User: The target is a DUF3617 family protein from Alcanivorax, possibly just one domain: MNTATRFGLCLLTALPLSLASLATQANELTPGLWEITAKLNSPAVPDAMRNQVRKECLTQAQAANPEIAMRDSWKQGGCGAGEVNRSGNTLHWSASCKMPGSNTPTKIRGEMVLHNPKHYTTSTTVTGNKQSMTTHSEAKWLGACDK

The starting binder is an antibody Fv: VH: EVQLQQSGPELVKPGASVKMSCKASGYTFDTYFMHWVKQKPGQGLEWIGYILSGIGIFKYNEKFKGKATLTSDKSSSTAYMELSSLTSEDSAVYYCARGAVMDYWGQGTLVTVSA VL: DIVMTQSPATLSVTPGDRVSLSCRASQSVNNLLHWYRQKSHESPRLLIKYATESVSGIPSRFSGSGSGSDFTLSINSVEPEDVGVYYCQNMDLFSATFGSGTKLEIK

Computed backbone of the complex, before any changes:
Amino acid sequence: MNTATRFGLCLLTALPLSLASLATQANELTPGLWEITAKLNSPAVPDAMRNQVRKECLTQAQAANPEIAMRDSWKQGGCGAGEVNRSGNTLHWSASCKMPGSNTPTKIRGEMVLHNPKHYTTSTTVTGNKQSMTTHSEAKWLGACDK
Amino acid sequence: EVQLQQSGPELVKPGASVKMSCKASGYTFDTYFMHWVKQKPGQGLEWIGYILSGIGIFKYNEKFKGKATLTSDKSSSTAYMELSSLTSEDSAVYYCARGAVMDYWGQGTLVTVSA
Amino acid sequence: DIVMTQSPATLSVTPGDRVSLSCRASQSVNNLLHWYRQKSHESPRLLIKYATESVSGIPSRFSGSGSGSDFTLSINSVEPEDVGVYYCQNMDLFSATFGSGTKLEIK
């Protein structure tokens, strides 16, 4: 799984009236098949691998609650709770993670811009002891997942 | 000269755990990916995951989450893999392999799970 | 997940033959496709990287072609030492997937 692509709408505050929920659904992702293009910048990544493209199926649960998928990814990586802050259509996050077999924490910082329910971009920086990796990604909805 | 020297064969009982090692030499250990690959007798190659310790990133094949745990120790230039809750399906040769393209491989560690 | 399909499963040849081994990915992998040979009782050895790039120390009779989802490893004139199993592999930062392998035998 790509850490740049999992994330991460903050909870929209639902109004107690059901009509407001229809107006806020535009800030969620659309389930289905997505094409994710990533550009990686790190000394460990050869030039030939800097641009990667992958198609992935986003489930209805993931599309409705992308922050859950993001928190699951952090938990797998040994991260603490982290912080997620929303500003308009942009999510910002940060976390500090302890990798197995290392006492040096890994720091993650990033943002996601939700342009519409079928298009988002992200920028993530992962910083270790002596190296970092910056990933910029763009994800576009293509349609229904294949059977 | 790049070399990956793996620990020796293991004979273990079902339900136990085993931890194997891959000692690297001839390069800067924490600047390269270290992969692990499984091969059951007479069968093909199956990727387990990687660790890139200089940044602190890792990735597991979903099939091996909960089964395999990858760690490393820069001071000894050694990568480790622990397999837990062993069954006969875990009997295999396990390789370590270096790099964003697996250009150097260890000699393999044979694990035999036997009642 | 990406599935790598190799064909044929077994290829029996005479030394000197030109052979082609096929690998198909379930979706485009651009040029992130590598070829390995594994001789009996040995570790795999990288032959071709990024679909078409040569690897130092590998005989020039090995070449790779293709991009996207269809790839071929060619051996221009098979030698007896080329006996083994050949694997294609897609690898990026998301995953690595090997094909099922093609066993090359000498008649």

Where does it sit?

Expert: The site spans strand residues such as Leu40, Gln52 to Lys55, Thr106, Val126 and Met133, helical Ala48 and Met49, and loops carrying Ala44 to Pro46, Met99, Pro100, Lys130 and Gln131. Target residues have no prefix, while H: and L: mark the binder's heavy and light chains, each numbered sequentially. All structures and binding changes here are computed predictions, not observations.

User: I'm thinking about H:Lys59Asn + H:Ala100Lys. Worth it?

Expert: Probably not; binding is predicted to fall sharply. H:Lys59 rests against Met1 and H:Ala100 against Pro46, whereas the variant has no reliable placement. A long, charged lysine may fit poorly beside that proline, though either mutation could be responsible.

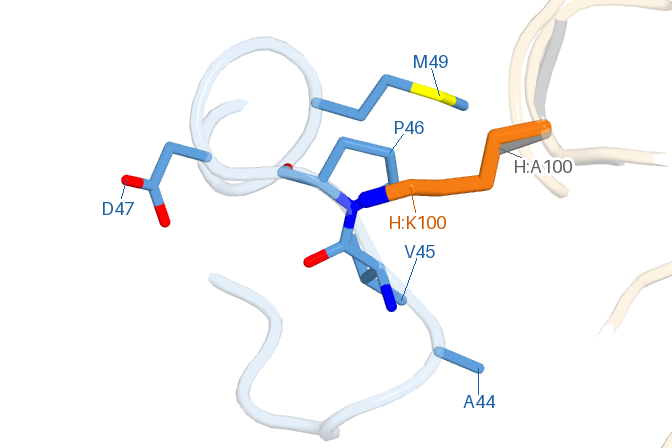
H:Ala100Lys overlaid on the earlier pose near Pro46 and Met49, with the old side chain gray, the new one orange and target residues blue. Here and below, any dashes link polar atoms that lie close in one sampled model; the text counts only contacts that most of the models share.

User: True or false: H:Phe33Arg + L:Gln27Arg changes binding very little.

Expert: False; predicted binding deteriorates greatly. H:Phe33 covers Ala44, and L:Gln27 hydrogen-bonds to the Lys55 backbone. No dependable pose emerges with the arginines, perhaps because one puts charge against a nonpolar spot and the other approaches positive Arg54 and Lys55.

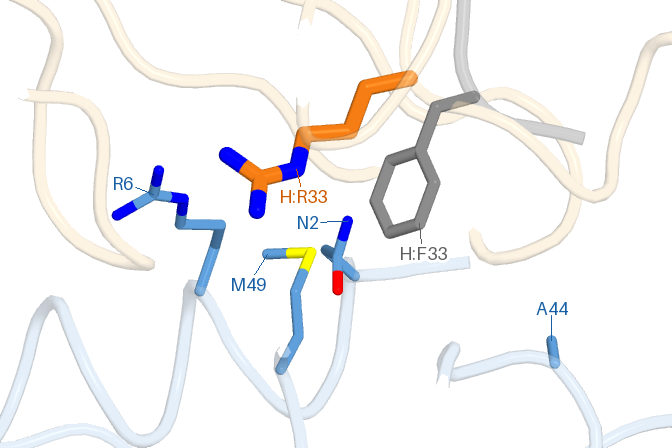
H:Phe33Arg with Ala44 and Met49.

User: Would ordering L:Asn31Lys + L:Phe94Tyr give me a better binder?

Expert: No, an equivalent one is expected. L:Asn31 only grazes Ala48, and lysine finds no lasting partner. L:Tyr94 keeps the phenylalanine's contact with Arg54 and adds Leu12, but the pose shifts, parting H:Ile57 from Val126 and L:Ile2 from Arg54. Gains and losses may cancel.

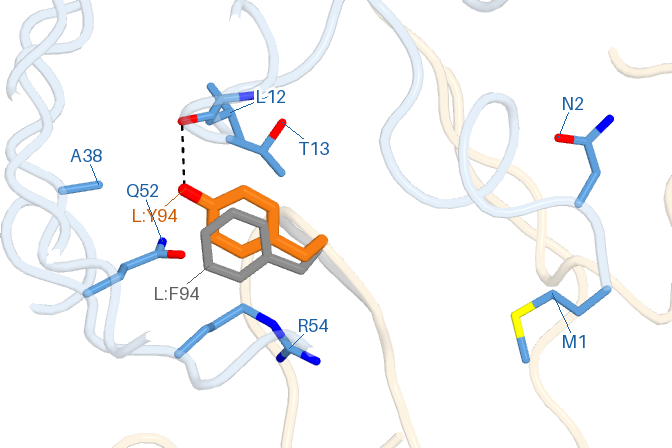
L:Phe94Tyr with Leu12, Gln52 and Arg54.

User: Is H:Gly56Leu + L:Leu93Ser worth synthesizing for tighter binding?

Expert: No, it is predicted to bind far worse. H:Gly56 skims Met99 and Thr106, while L:Leu93 packs against Leu40 and Met133 and makes a backbone hydrogen bond to Gln52. The variant's position is uncertain. Serine would give up nonpolar packing, and leucine might strain the heavy-chain loop.

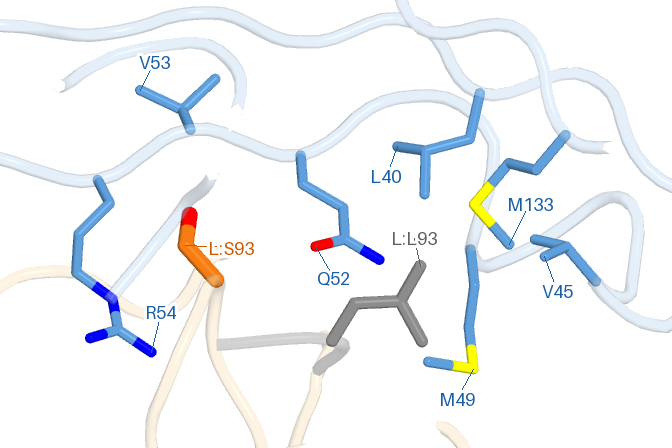
L:Leu93Ser overlaid on the earlier pose near Leu40, Gln52 and Met133.

User: Say whether H:Ile57Lys + L:Leu93Arg raises binding.

Expert: It doesn't; the prediction drops steeply. H:Ile57 lies against Val126 and Met133, adjoining the greasy patch under L:Leu93. Placing charges there is probably costly, and the modelled complex has no trustworthy arrangement.

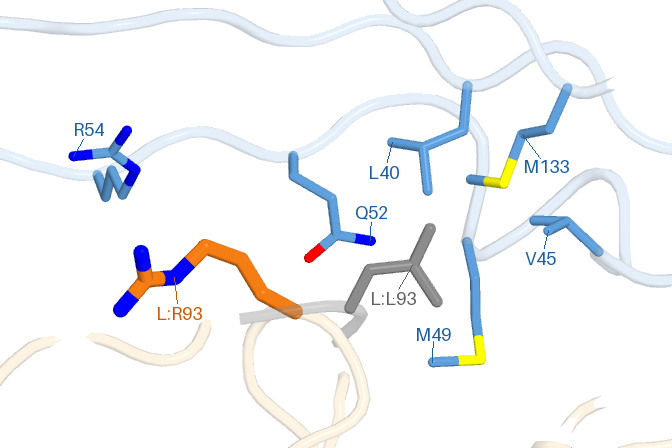
L:Leu93Arg with Leu40, Val45 and Met133.

User: What about H:Thr31Asp + H:Phe58Ile? Worth it?

Expert: Probably, yes. A gain in binding is predicted. H:Thr31 merely brushes Ala44 and Gln131, whereas aspartate hydrogen-bonds to Gln131. H:Ile58 retains Met99 but gives up the ring's contacts with Gly77 and Pro100, and L:Leu93 picks up Val45. The new hydrogen bond may help, though neither mutation is isolated. Both enter the running best.

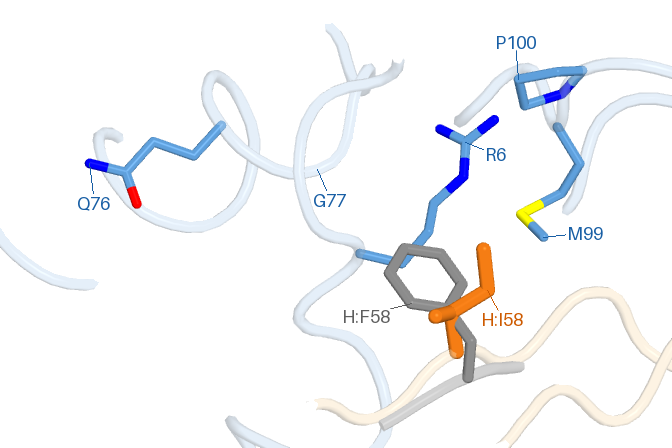
H:Phe58Ile with Gly77, Met99 and Pro100.

User: True or false: against the running best, H:Tyr50Lys + H:Ile55Thr makes little difference.

Expert: False; modelled binding is much weaker. H:Tyr50 has no persistent target contact, but H:Ile55 nestles against Val126, Gln131, Ser132 and Met133, its backbone bonding to Thr106. The variant cannot be placed with confidence. Smaller, polar threonine may fill that niche poorly, or losing the tyrosine may unsettle the antibody itself.

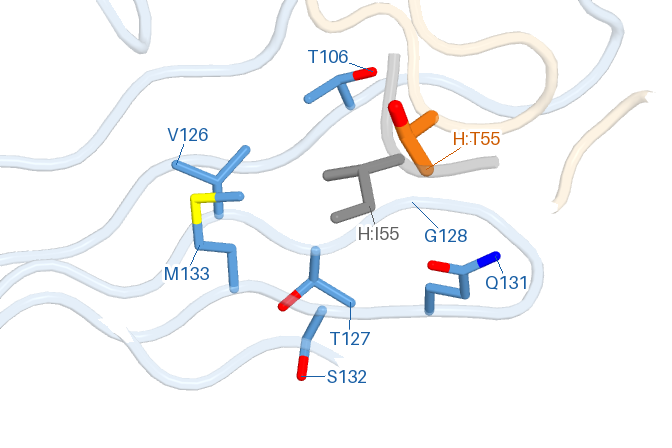
H:Ile55Thr overlaid on the earlier pose near Thr106, Val126 and Met133.

User: Would H:Phe33Met + L:Phe94Leu improve on what I have now?

Expert: No, a far worse binder is predicted. H:Met33 loses the ring's hold on Ala44. L:Phe94 touches Gln52 in the running best, while leucine touches Arg54 instead. H:Ala100 gains Met49, but H:Ile55 loses Ser132. Both replacements are nonpolar, suggesting that ring shape matters at one or both positions.

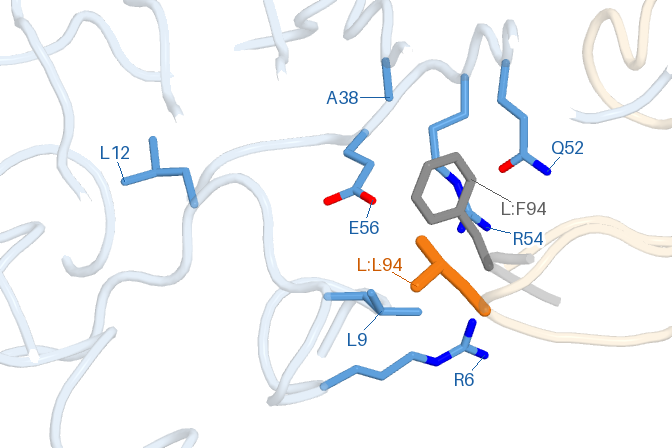
L:Phe94Leu with Gln52 and Arg54.

User: Is H:Gly56Leu + H:Ile57Trp worth making?

Expert: No, expect much weaker binding. H:Leu56 presses on Met99, which glycine only skims, and H:Trp57 adds Leu9 and Leu12 to the isoleucine's partners, Val126 and Met133. However, the pose moves, and L:Gln27 loses its bond to Lys55. The added bulk may displace the binder from a better fit.

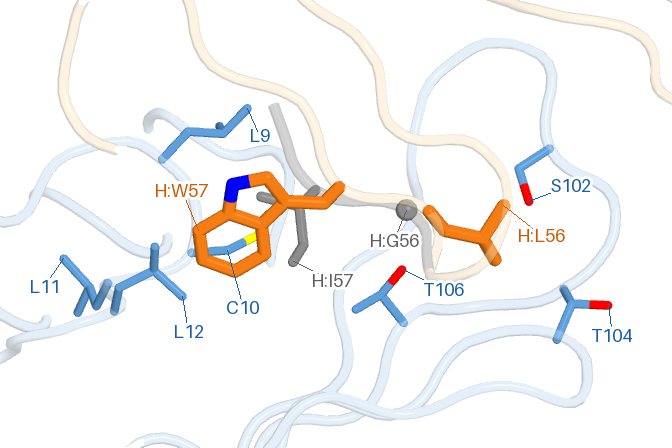
H:Gly56Leu + H:Ile57Trp with Leu9, Leu12 and Thr106.

User: Say whether L:Leu93Asp + L:Phe94Tyr strengthens binding.

Expert: It doesn't; it lowers predicted binding heavily. L:Leu93 currently meets Leu40, Val45 and Met49, with L:Phe94 against Gln52, but the variant yields no convincing pose. Since the tyrosine is tolerated in round three, aspartate's charge among nonpolar residues is the likelier culprit.

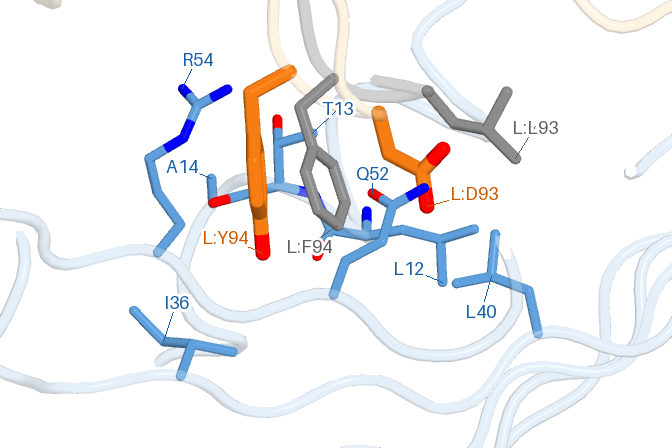
L:Leu93Asp + L:Phe94Tyr overlaid on the earlier pose near Leu40, Gln52 and Arg54.

User: I'm considering H:Asp31Thr + L:Gln27Met. Worth it?

Expert: Probably not; binding is predicted to fall. The restored H:Thr31 touches Gln131 without aspartate's hydrogen bond. L:Met27 loses glutamine's bond to the Lys55 backbone and finds no stable substitute. Arg54 also loses its salt bridge with L:Asp92 and hydrogen bond with L:Ser95, so weakened polar pairing plausibly explains the decline.

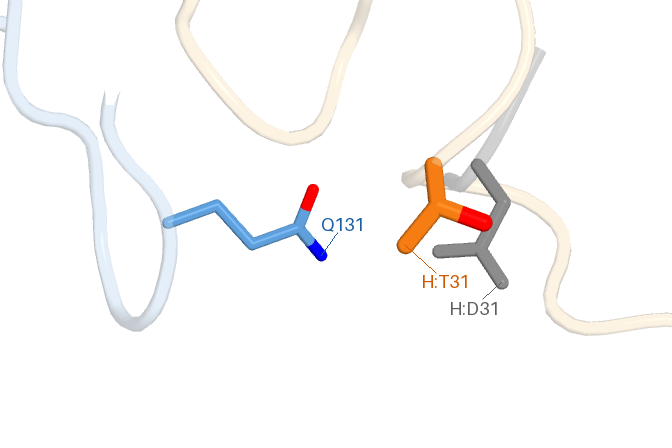
H:Asp31Thr with Gln131.

User: True or false: H:Asp30Glu + L:Leu93Val leaves binding nearly unchanged.

Expert: False; predicted binding improves. H:Glu30 keeps aspartate's backbone hydrogen bond to Gln131 and reaches Lys130, whose charge suits a longer acid. L:Val93 lets go of Met49 but keeps Leu40, Val45 and the backbone bond to Gln52. Unlike serine, arginine or aspartate, valine preserves this position's nonpolar character. The pair joins the running best.

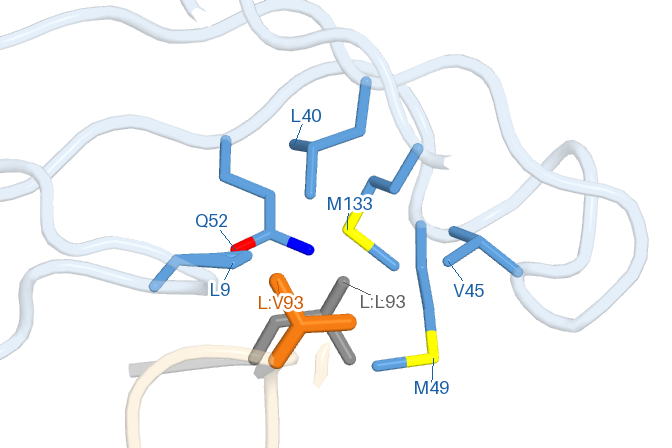
L:Leu93Val with Leu40, Val45, Met49 and Gln52.

User: Would ordering H:Ile58Leu + H:Lys59Val get me a better binder?

Expert: No, the prediction is about equal. H:Leu58 adds Pro100 to isoleucine's contact with Met99. H:Lys59 has no regular partner by now, and valine just brushes Leu9. These peripheral changes seem to matter little, and the running best stands.

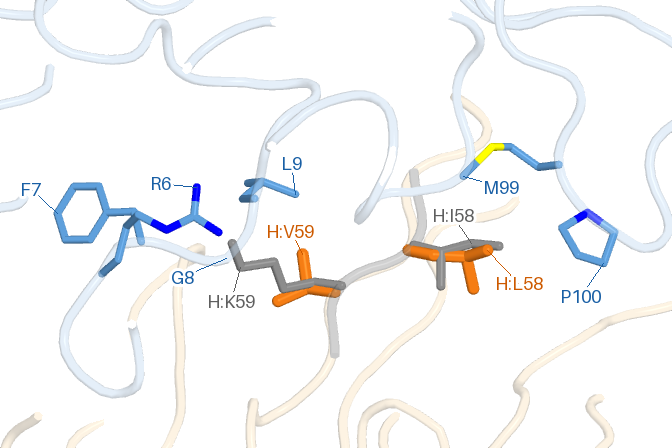
H:Ile58Leu + H:Lys59Val with Leu9, Met99 and Pro100.

User: Is L:Met91Val + L:Asp92His worth synthesizing?

Expert: Yes, likely worth it; tighter binding is predicted. L:Val91 settles against Met49, which methionine hardly reaches. L:Asp92 touches Gln52 and salt-bridges Arg54, whereas histidine hydrogen-bonds to Gln52 and packs against Arg54. Arg54 also gains L:Gln27 packing and an L:Asn90 hydrogen bond, while L:Phe94 reaches Leu40. Together these apparently outweigh the lost salt bridge, and both mutations are kept.

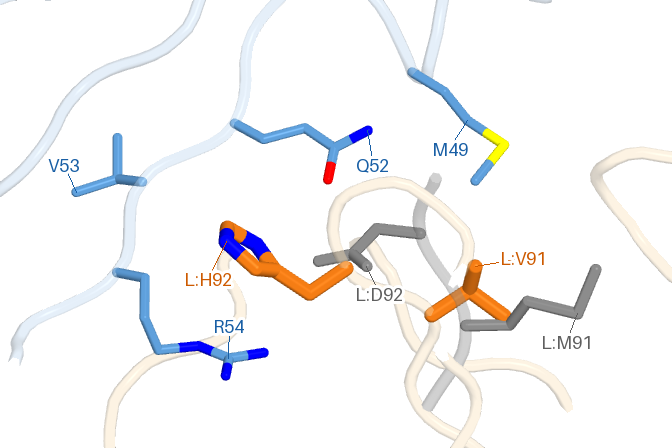
L:Met91Val + L:Asp92His with Met49, Gln52 and Arg54.

User: Which design is best overall?

Expert: That one, predicted to bind far better than the start, with a confidently modelled interface. It carries H:Asp30Glu + H:Thr31Asp + H:Phe58Ile + L:Met91Val + L:Asp92His + L:Leu93Val: VH: EVQLQQSGPELVKPGASVKMSCKASGYTFEDYFMHWVKQKPGQGLEWIGYILSGIGIIKYNEKFKGKATLTSDKSSSTAYMELSSLTSEDSAVYYCARGAVMDYWGQGTLVTVSA VL: DIVMTQSPATLSVTPGDRVSLSCRASQSVNNLLHWYRQKSHESPRLLIKYATESVSGIPSRFSGSGSGSDFTLSINSVEPEDVGVYYCQNVHVFSATFGSGTKLEIK

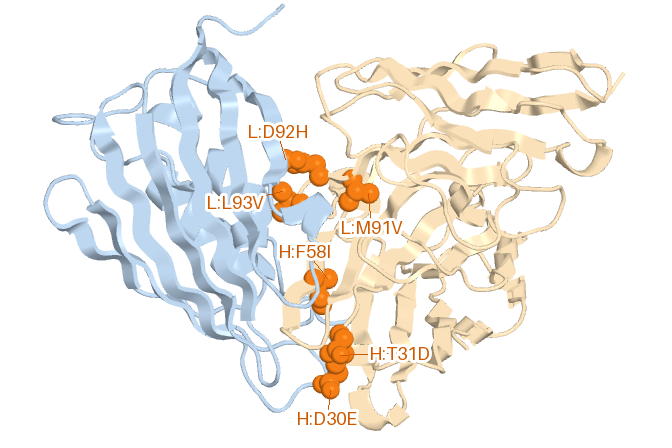
The final complex, with the target pale blue, the binder pale orange and side chains differing from the start as orange spheres.

User: So what does this target want?

Expert: Mutations come in pairs, so individual preferences are inferences. The predictions favor a nonpolar center: H:Ile55 against Val126 and Met133, H:Phe33 over Ala44, small H:Ala100 beside Pro46, L:Val91 on Met49, and an aromatic at L:94, where phenylalanine ends up covering Leu40, Val45, Met49 and Met133. Aliphatic residues suit H:58, beside Met99, and L:93, whose backbone bonds to Gln52.

Around that center, they favor acids at H:30 and H:31, both finally salt-bridging Lys130 and bonding to Gln131, and neutral hydrogen-bonding groups at L:27, L:90 and L:92 along the Gln52 to Lys55 strand. A salt bridge to Arg54 appears dispensable.

They argue against charged or small polar replacements in the nonpolar center, losing the H:Phe33 ring, and adding bulk at H:56 and H:57, where H:Gly56 finally makes a backbone bond to Thr106.